Scientist: How does a small protein grip an exposed strand, where backbone groups need hydrogen-bond partners and greasy side chains sit among polar ones? That is the problem at this site on YafP, a putative N-acetyltransferase from Shewanella.

The target sequence: MISLADFFWLNCRNTHQHKAALTKFMENTANQSITPFSPQYASNVSLLVHECIQHIDHPRYTQAHLDAWSTAPRSARHWRQRLLRSQSWLLLNNDPSQPEVIGVINVETDFNHRGYIDSLYISPGKQRQGLAGKLYQTLEQWAITQGYHALSVDASYLSKGFFLKQGFQQVQPSYQITKGQVINGFYMKKDLT

The starting minibinder: MILEEMPEGAPGKEEILSIVRDVALEMEKTPDYWLNPDHHRRLRKLEKEIKERFGVEVTLFLQ

Predicted complex (target, then binder):
């Protein structure tokens, strides 16, 4: 069905300018979208997170750190349980030939509204295109609407700069403890009020 | 003093790291360990104990 705006544009004398704008809008809308998590994507999130961690290339993280951080993709059941008990959004590539989950962000909704962001992952091939910012801003707007007073995160060496740009303040170094490894990070917080 | 300020290989730092590694290995023996409120409470207690014993502040988390 053609909207009234599209019908009006088809009858406009300056069709080249409107056609180009409409084409660009349709391409951007059709190629990527942000949507709340639904359980049908749990396996895709599992693969995305594992691939993101295993593709980390930073001098402060050894292969032993990465293997402890993500030894293998966690099960779809694990991701359903984690994400359905919290609030998360996916960035989807809507290419009909190769639809995929290319980003995820998650904030805990338990723990007395502490606003802890436990996950932010963008596919290695899609980074530095502003996609993490779009996911984060979606989460931040939701949190404000829900009455959260603050957000917090344990950022990696890779994500610290991103959260600084989003207005988070570094509070102190933090340490992920997992599978015999101690992995360095940064506890960061942002007041929303 | 925070843990990051300690030199690599310093005896107190290595003792702290050994303690936290052992605690993590124990917690990970249970399914869905990252959901368990008792584990989070134990980490907060461990942070306090490390500060008391070593004068060192750490912030520990699970994923």
């Amino acid at each position: 069905m053609i909207s009234l705006a599209d019908f009006f544009w088809l009858n406009c004398r300056n069709t080249h300018q409107h056609k180009a704008a409409l084409t660009k809008f349709m391409e951007n809308t059709a190629n990527q979208s942000i949507t709340p998590f639904s359980p049908q994507y749990a396996s895709n999130v599992s693969l995305l997170v594992h691939e993101c961690i295993q593709h980390i290339d930073h001098p402060r993280y050894t292969q032993a750190h990465l293997d402890a951080w993500s030894t293998a993709p966690r099960s779809a059941r694990h991701w359903r349980q984690r994400l359905l008990r919290s609030q998360s959004w996916l960035l989807l590539n809507n290419d009909p030939s190769q639809p995929e989950v290319i980003g995820v962000i998650n904030v805990e909704t338990d723990f007395n509204h502490r606003g802890y962001i436990d996950s932010l992952y963008i596919s290695p091939g899609k980074q530095r295109q502003g996609l993490a910012g779009k996911l984060y801003q979606t989460l931040e707007q939701w949190a404000i609407t829900q009455g959260y007073h603050a957000l917090s995160v344990d950022a990696s060496y890779l994500s610290k700069g991103f959260f600084l740009k989003q207005g988070f303040q570094q509070v102190q170094p933090s340490y992920q403890i997992t599978k015999g490894q101690v992995i360095n990070g940064f506890y960061m917080k942002k007041d929303l009020t | 003093m925070i843990l990051e300020e300690m030199p690599e290989g310093a005896p107190g730092k290595e003792e702290i790291l050994s303690i936290v590694r052992d605690v993590a290995l124990e917690m990970e023996k249970t399914p869905d360990y990252w959901l368990n409120p008792d584990h989070h409470r134990r980490l907060r207690k461990l942070e306090k104990e490390i500060k008391e014993r070593f004068g060192v502040e750490v912030t520990l988390f699970l994923q």

Colleague: Every structure and binding outcome here is computed, not measured. The binder's second strand initially pairs with target Y175 and I177 through the backbones of T59 and F61. Its first strand touches target P173 and Y175, and its first helix covers the turn beyond I177.

Scientist: What does L35I do in the binder's loop?

Colleague: Predicted affinity is about the same. Leucine only grazes target R85, whereas isoleucine rests against R85 and F111, but contacts with target G180 and I177 drop away elsewhere. The starting design remains the running best.

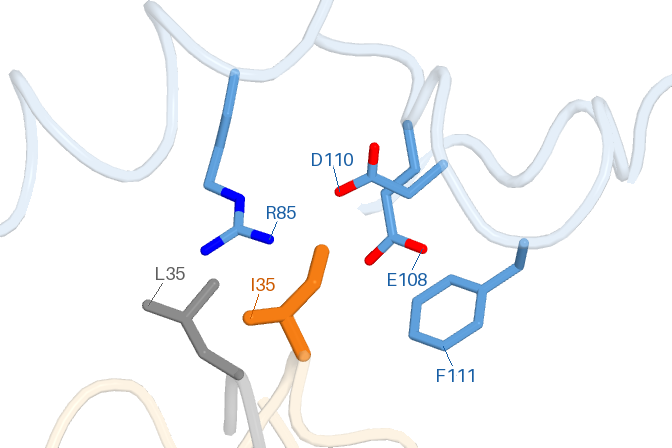
L35I near target R85 and F111, with the old side chain gray, the new one orange and target residues blue. In every panel, a dashed line is a polar contact in that particular model; the text goes by what most predictions agree on, which may be fewer bonds.

Scientist: And L3E+T59D, one in each strand?

Colleague: This mutant is predicted to bind far more weakly. Binder L3 originally touches target Y175, and T59 hydrogen-bonds to target Q172. With two acids in their place, no reliable pose emerges, and neither mutation can be singled out.

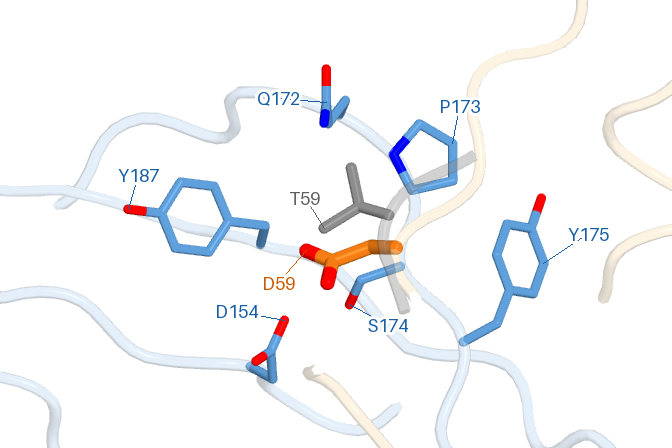
T59D laid onto the earlier pose, near target Q172, S174 and Y175.

Scientist: What about T59L+Q63G in the second strand?

Colleague: The modelled interaction gets weaker. Leucine keeps the backbone pairing but cannot hydrogen-bond to target Q172. Glycine gives up target R74 and Q176 for a backbone bond to I177, and binder F61 changes partners. Either mutation could be responsible.

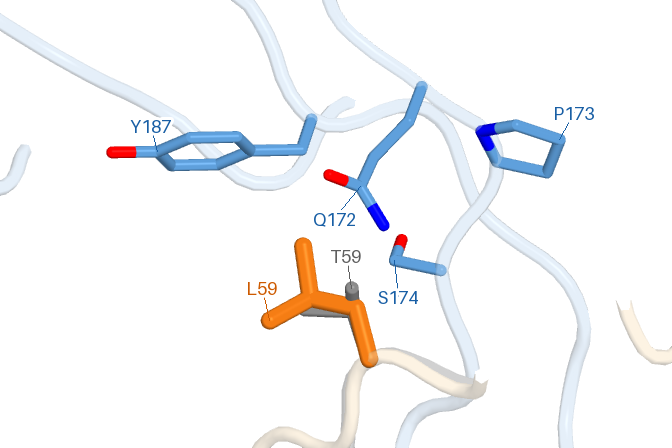
T59L beside target Q172, S174 and Y187.

Scientist: How does L35I+L62F fare?

Colleague: It is expected to reduce affinity sharply. Binder L62, in the second strand, sits against target I177, which phenylalanine hardly reaches. Since L35I alone is neutral, a poor fit for the ring is the likelier cause.

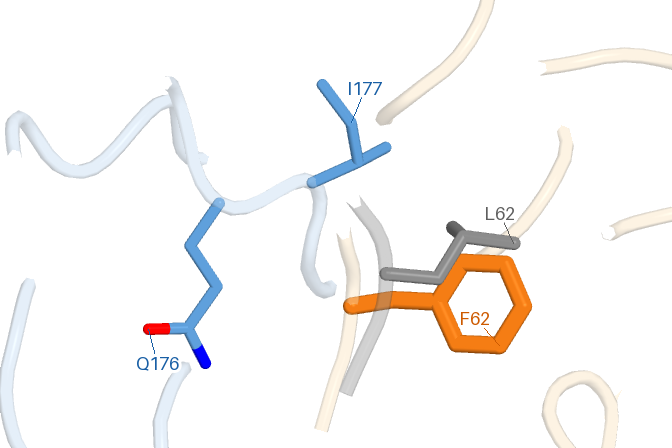
L62F near target Q176 and I177.

Scientist: And the smaller side chain of L62V?

Colleague: The modelled interaction holds steady. Valine still meets target I177, suggesting that this spot suits an aliphatic side chain. The running best keeps leucine.

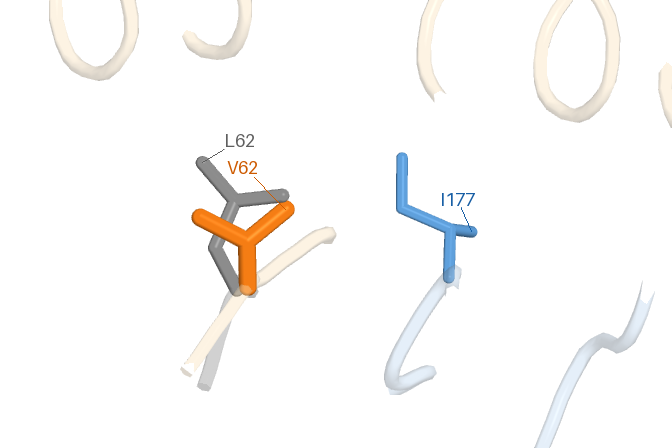
L62V beside target I177.

Scientist: What happens with L17M+E28T in the first helix?

Colleague: The mutant is predicted to bind more weakly. Methionine contacts target Y175 instead of V182. Threonine loses glutamate's hydrogen bonds to target T178 and the K179 backbone, bonding to the G180 backbone instead. The pose also shifts, and the two effects cannot be separated.

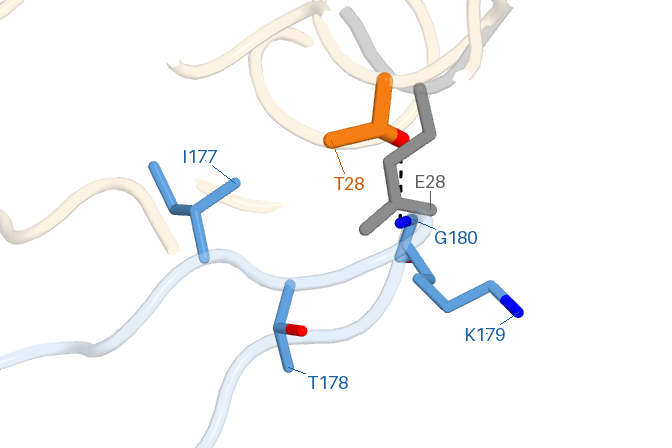
E28T near target T178, K179 and G180.

Scientist: What about L3R in the first strand?

Colleague: The modelled interaction gets much weaker. No dependable pose remains, so arginine's contacts are unknown. In the starting arrangement, leucine's nonpolar contact with target Y175 may be hard to replace with a charged group.

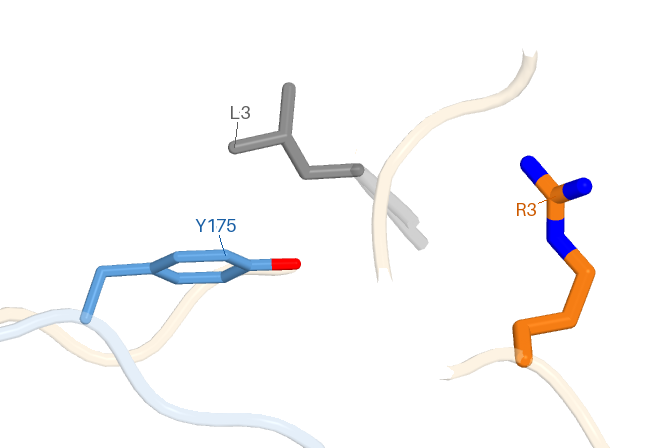
L3R laid onto the earlier pose, beside target Y175.

Scientist: And R21S+Q63I?

Colleague: That pair is expected to reduce affinity greatly. Binder R21 normally leans from the first helix onto target G180, while Q63 contacts target R74 and Q176. The mutant cannot be placed with confidence, leaving the cause unresolved.

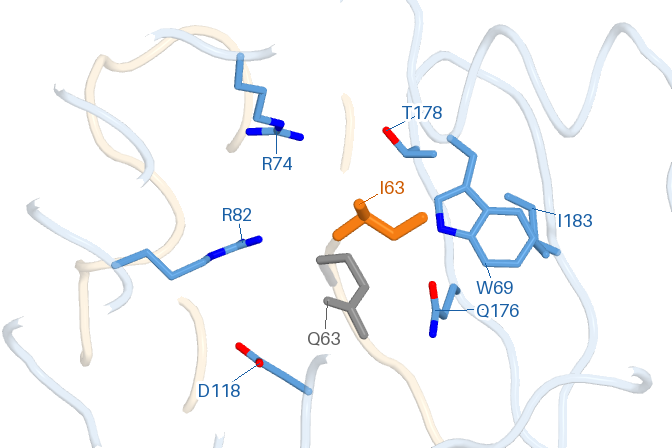
Q63I with target R74, Q176 and T178.

Scientist: How about an acid in the first strand, L3D?

Colleague: It is predicted to bind much more weakly, again without a trustworthy pose. Both charges now fare badly here, supporting the inference that this position prefers a hydrophobic side chain while it faces target Y175. The running best is still the starting design.

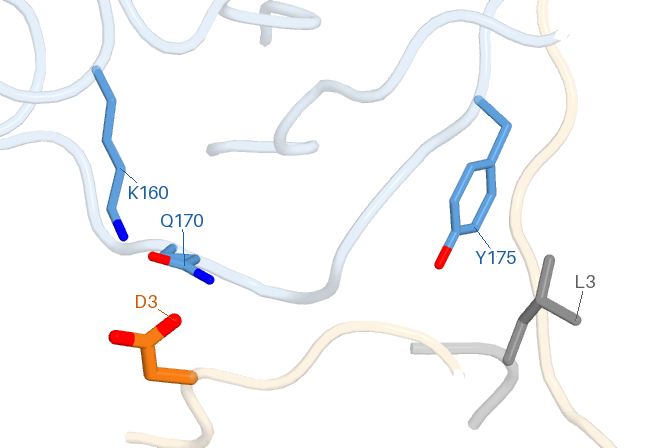
L3D laid onto the earlier pose, near target K160, Q170 and Y175.

Scientist: What does E5R do, further along that strand?

Colleague: The modelled interaction gets much stronger, and this mutant becomes the running best. Glutamate has no steady partner, whereas arginine forms a salt bridge with target D154 and lies against Q172, S174 and Y187. Complementing that acid plausibly drives the gain. The pose shifts too: binder I2 pairs with the backbone of target I177, M1 meets target Q176 and T178, and L3 leaves target Y175 for D154 and Q176.

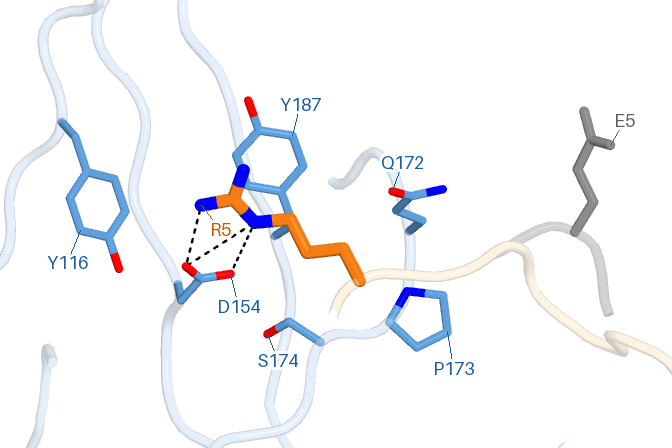
E5R near target D154, Q172, S174 and Y187, with the old binder laid onto the new pose.

Scientist: With E5R carried forward, what about its neighbour, E4Y?

Colleague: It is expected to reduce affinity substantially. Tyrosine keeps glutamate's backbone bond to target Y175 and contact with I177, and adds packing against Y175. However, binder M6, L17 and L25 lose their respective contacts with target Y175, V182 and G180. Perhaps the bulky ring displaces them.

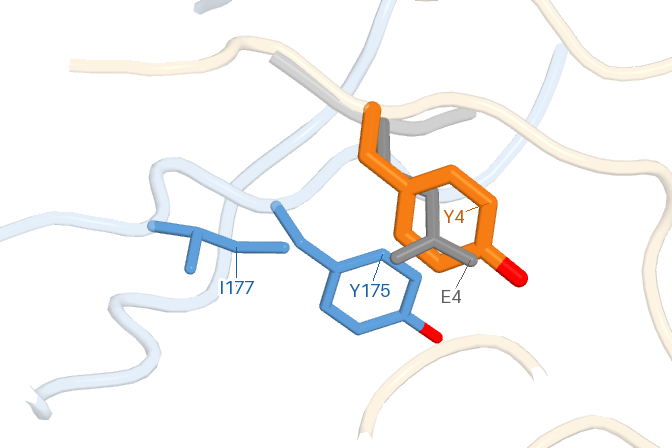
E4Y beside target Y175 and I177.

Scientist: And R5H?

Colleague: Predicted binding barely changes. Histidine replaces the salt bridge with a hydrogen bond to target D154 and still touches S174 and Y187. A polar partner for that acid may therefore suffice without a full charge. Arginine stays.

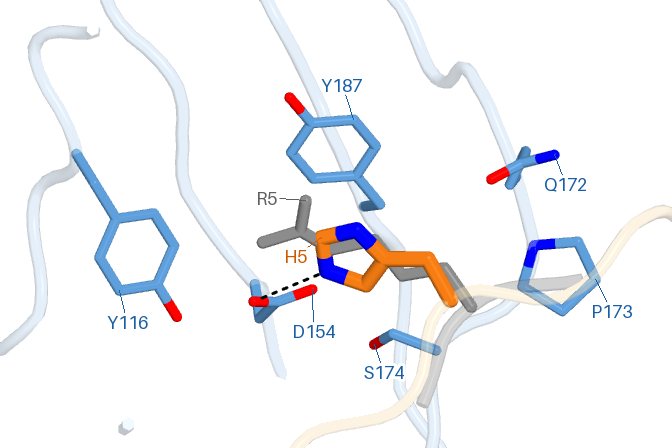
R5H near target D154, S174 and Y187.

Scientist: What does R21M do in the first helix?

Colleague: It leaves expected affinity much as it is. Methionine covers target I177 and G180 as arginine does, and adds Q181. This suggests that the long chain matters more than its charged tip. The mutation is not kept.

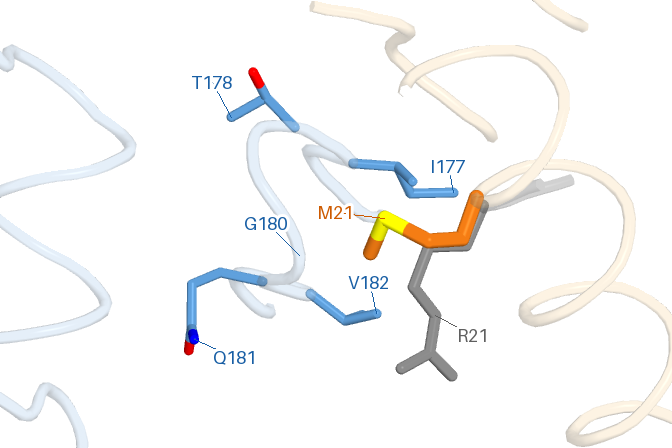
R21M near target I177, G180 and Q181.

Scientist: Back on the first strand, how does E4I fare?

Colleague: It is predicted to bind about as tightly, so the running best stands. Like tyrosine, isoleucine retains the backbone bond and touches target Y175 and I177, but here binder M6 and L17 keep their contacts.

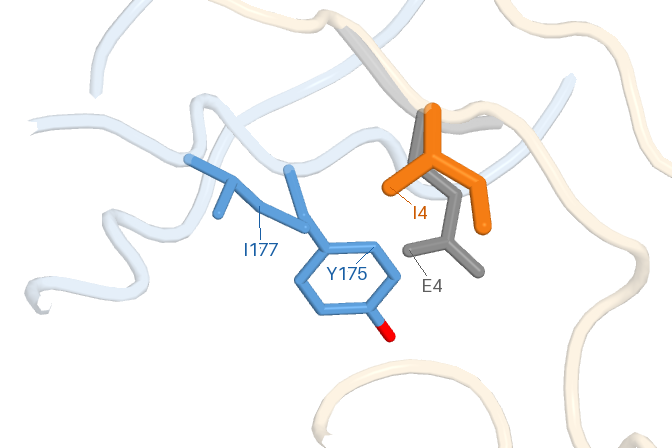
E4I beside target Y175 and I177.

Scientist: And K13R in the first helix?

Colleague: The modelled interaction is essentially unchanged. Lysine's packing against target Y175 gives way to a hydrogen bond from arginine, apparently an even trade. Lysine remains.

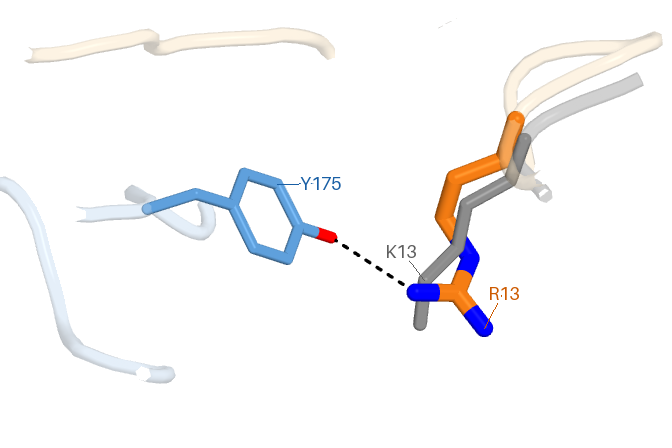
K13R beside target Y175.

Scientist: What about L3R+E4L?

Colleague: The pair is expected to enhance affinity and joins the running best. Arginine keeps leucine's contacts with target D154 and Q176, adding a salt bridge to D154 and a hydrogen bond to S174. Binder L4 preserves the backbone pairing and lies against target Y175 as well as I177. Elsewhere, binder A24 regains target I177, and Q63 bonds to target Y116.

Neither mutation is isolated in this background, so the credit cannot be divided. The contrast with L3R in the starting design probably reflects the shifted pose, which offers arginine an acid.

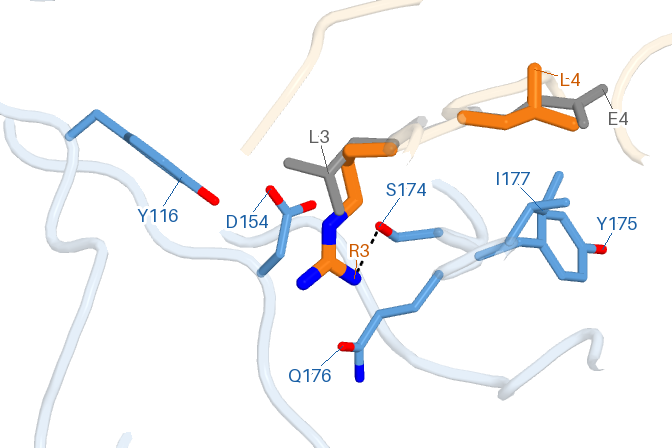
L3R+E4L near target D154, S174, Y175, Q176 and I177.

Scientist: Which design is best overall?

Colleague: It is L3R+E4L+E5R, predicted to bind far more tightly than the start, with a confidently modelled interface.

Its sequence: MIRLRMPEGAPGKEEILSIVRDVALEMEKTPDYWLNPDHHRRLRKLEKEIKERFGVEVTLFLQ

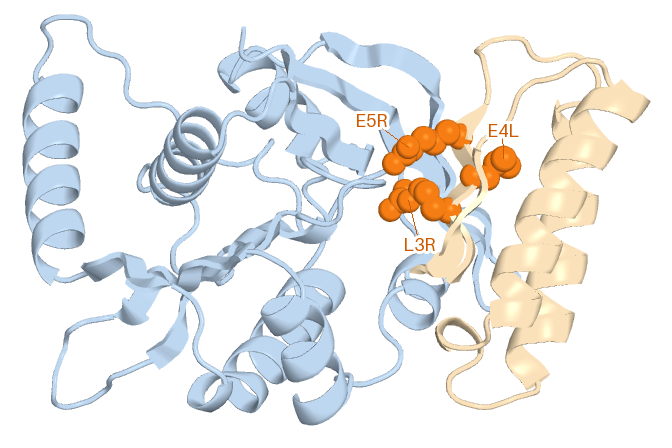
The whole final complex, with the target pale blue, the binder pale orange and side chains that differ from the start as orange spheres.

Scientist: So what does this target want from a binder?

Colleague: The predictions favor a strand whose backbone at positions 2, 4 and 6 pairs with target I177, Y175 and P173. Side chains alternate along a strand, and so does the preferred chemistry. Binder positions 3 and 5 offer arginines to target D154, with histidine a comparable option at 5 where it is tried. Between them, position 4 accommodates leucine or isoleucine against target Y175 and I177.

The first helix supplies packing, with binder L17 on target Y175 and V182, and binder V20, A24 and a long side chain at 21 on target I177. Binder E28 adds hydrogen bonds to target T178 and K179.

The predictions argue against tyrosine at binder position 4 and, in the starting pose, probably phenylalanine at 62. They also disfavor charge at position 3 while it faces target Y175, though arginine fits once it faces D154.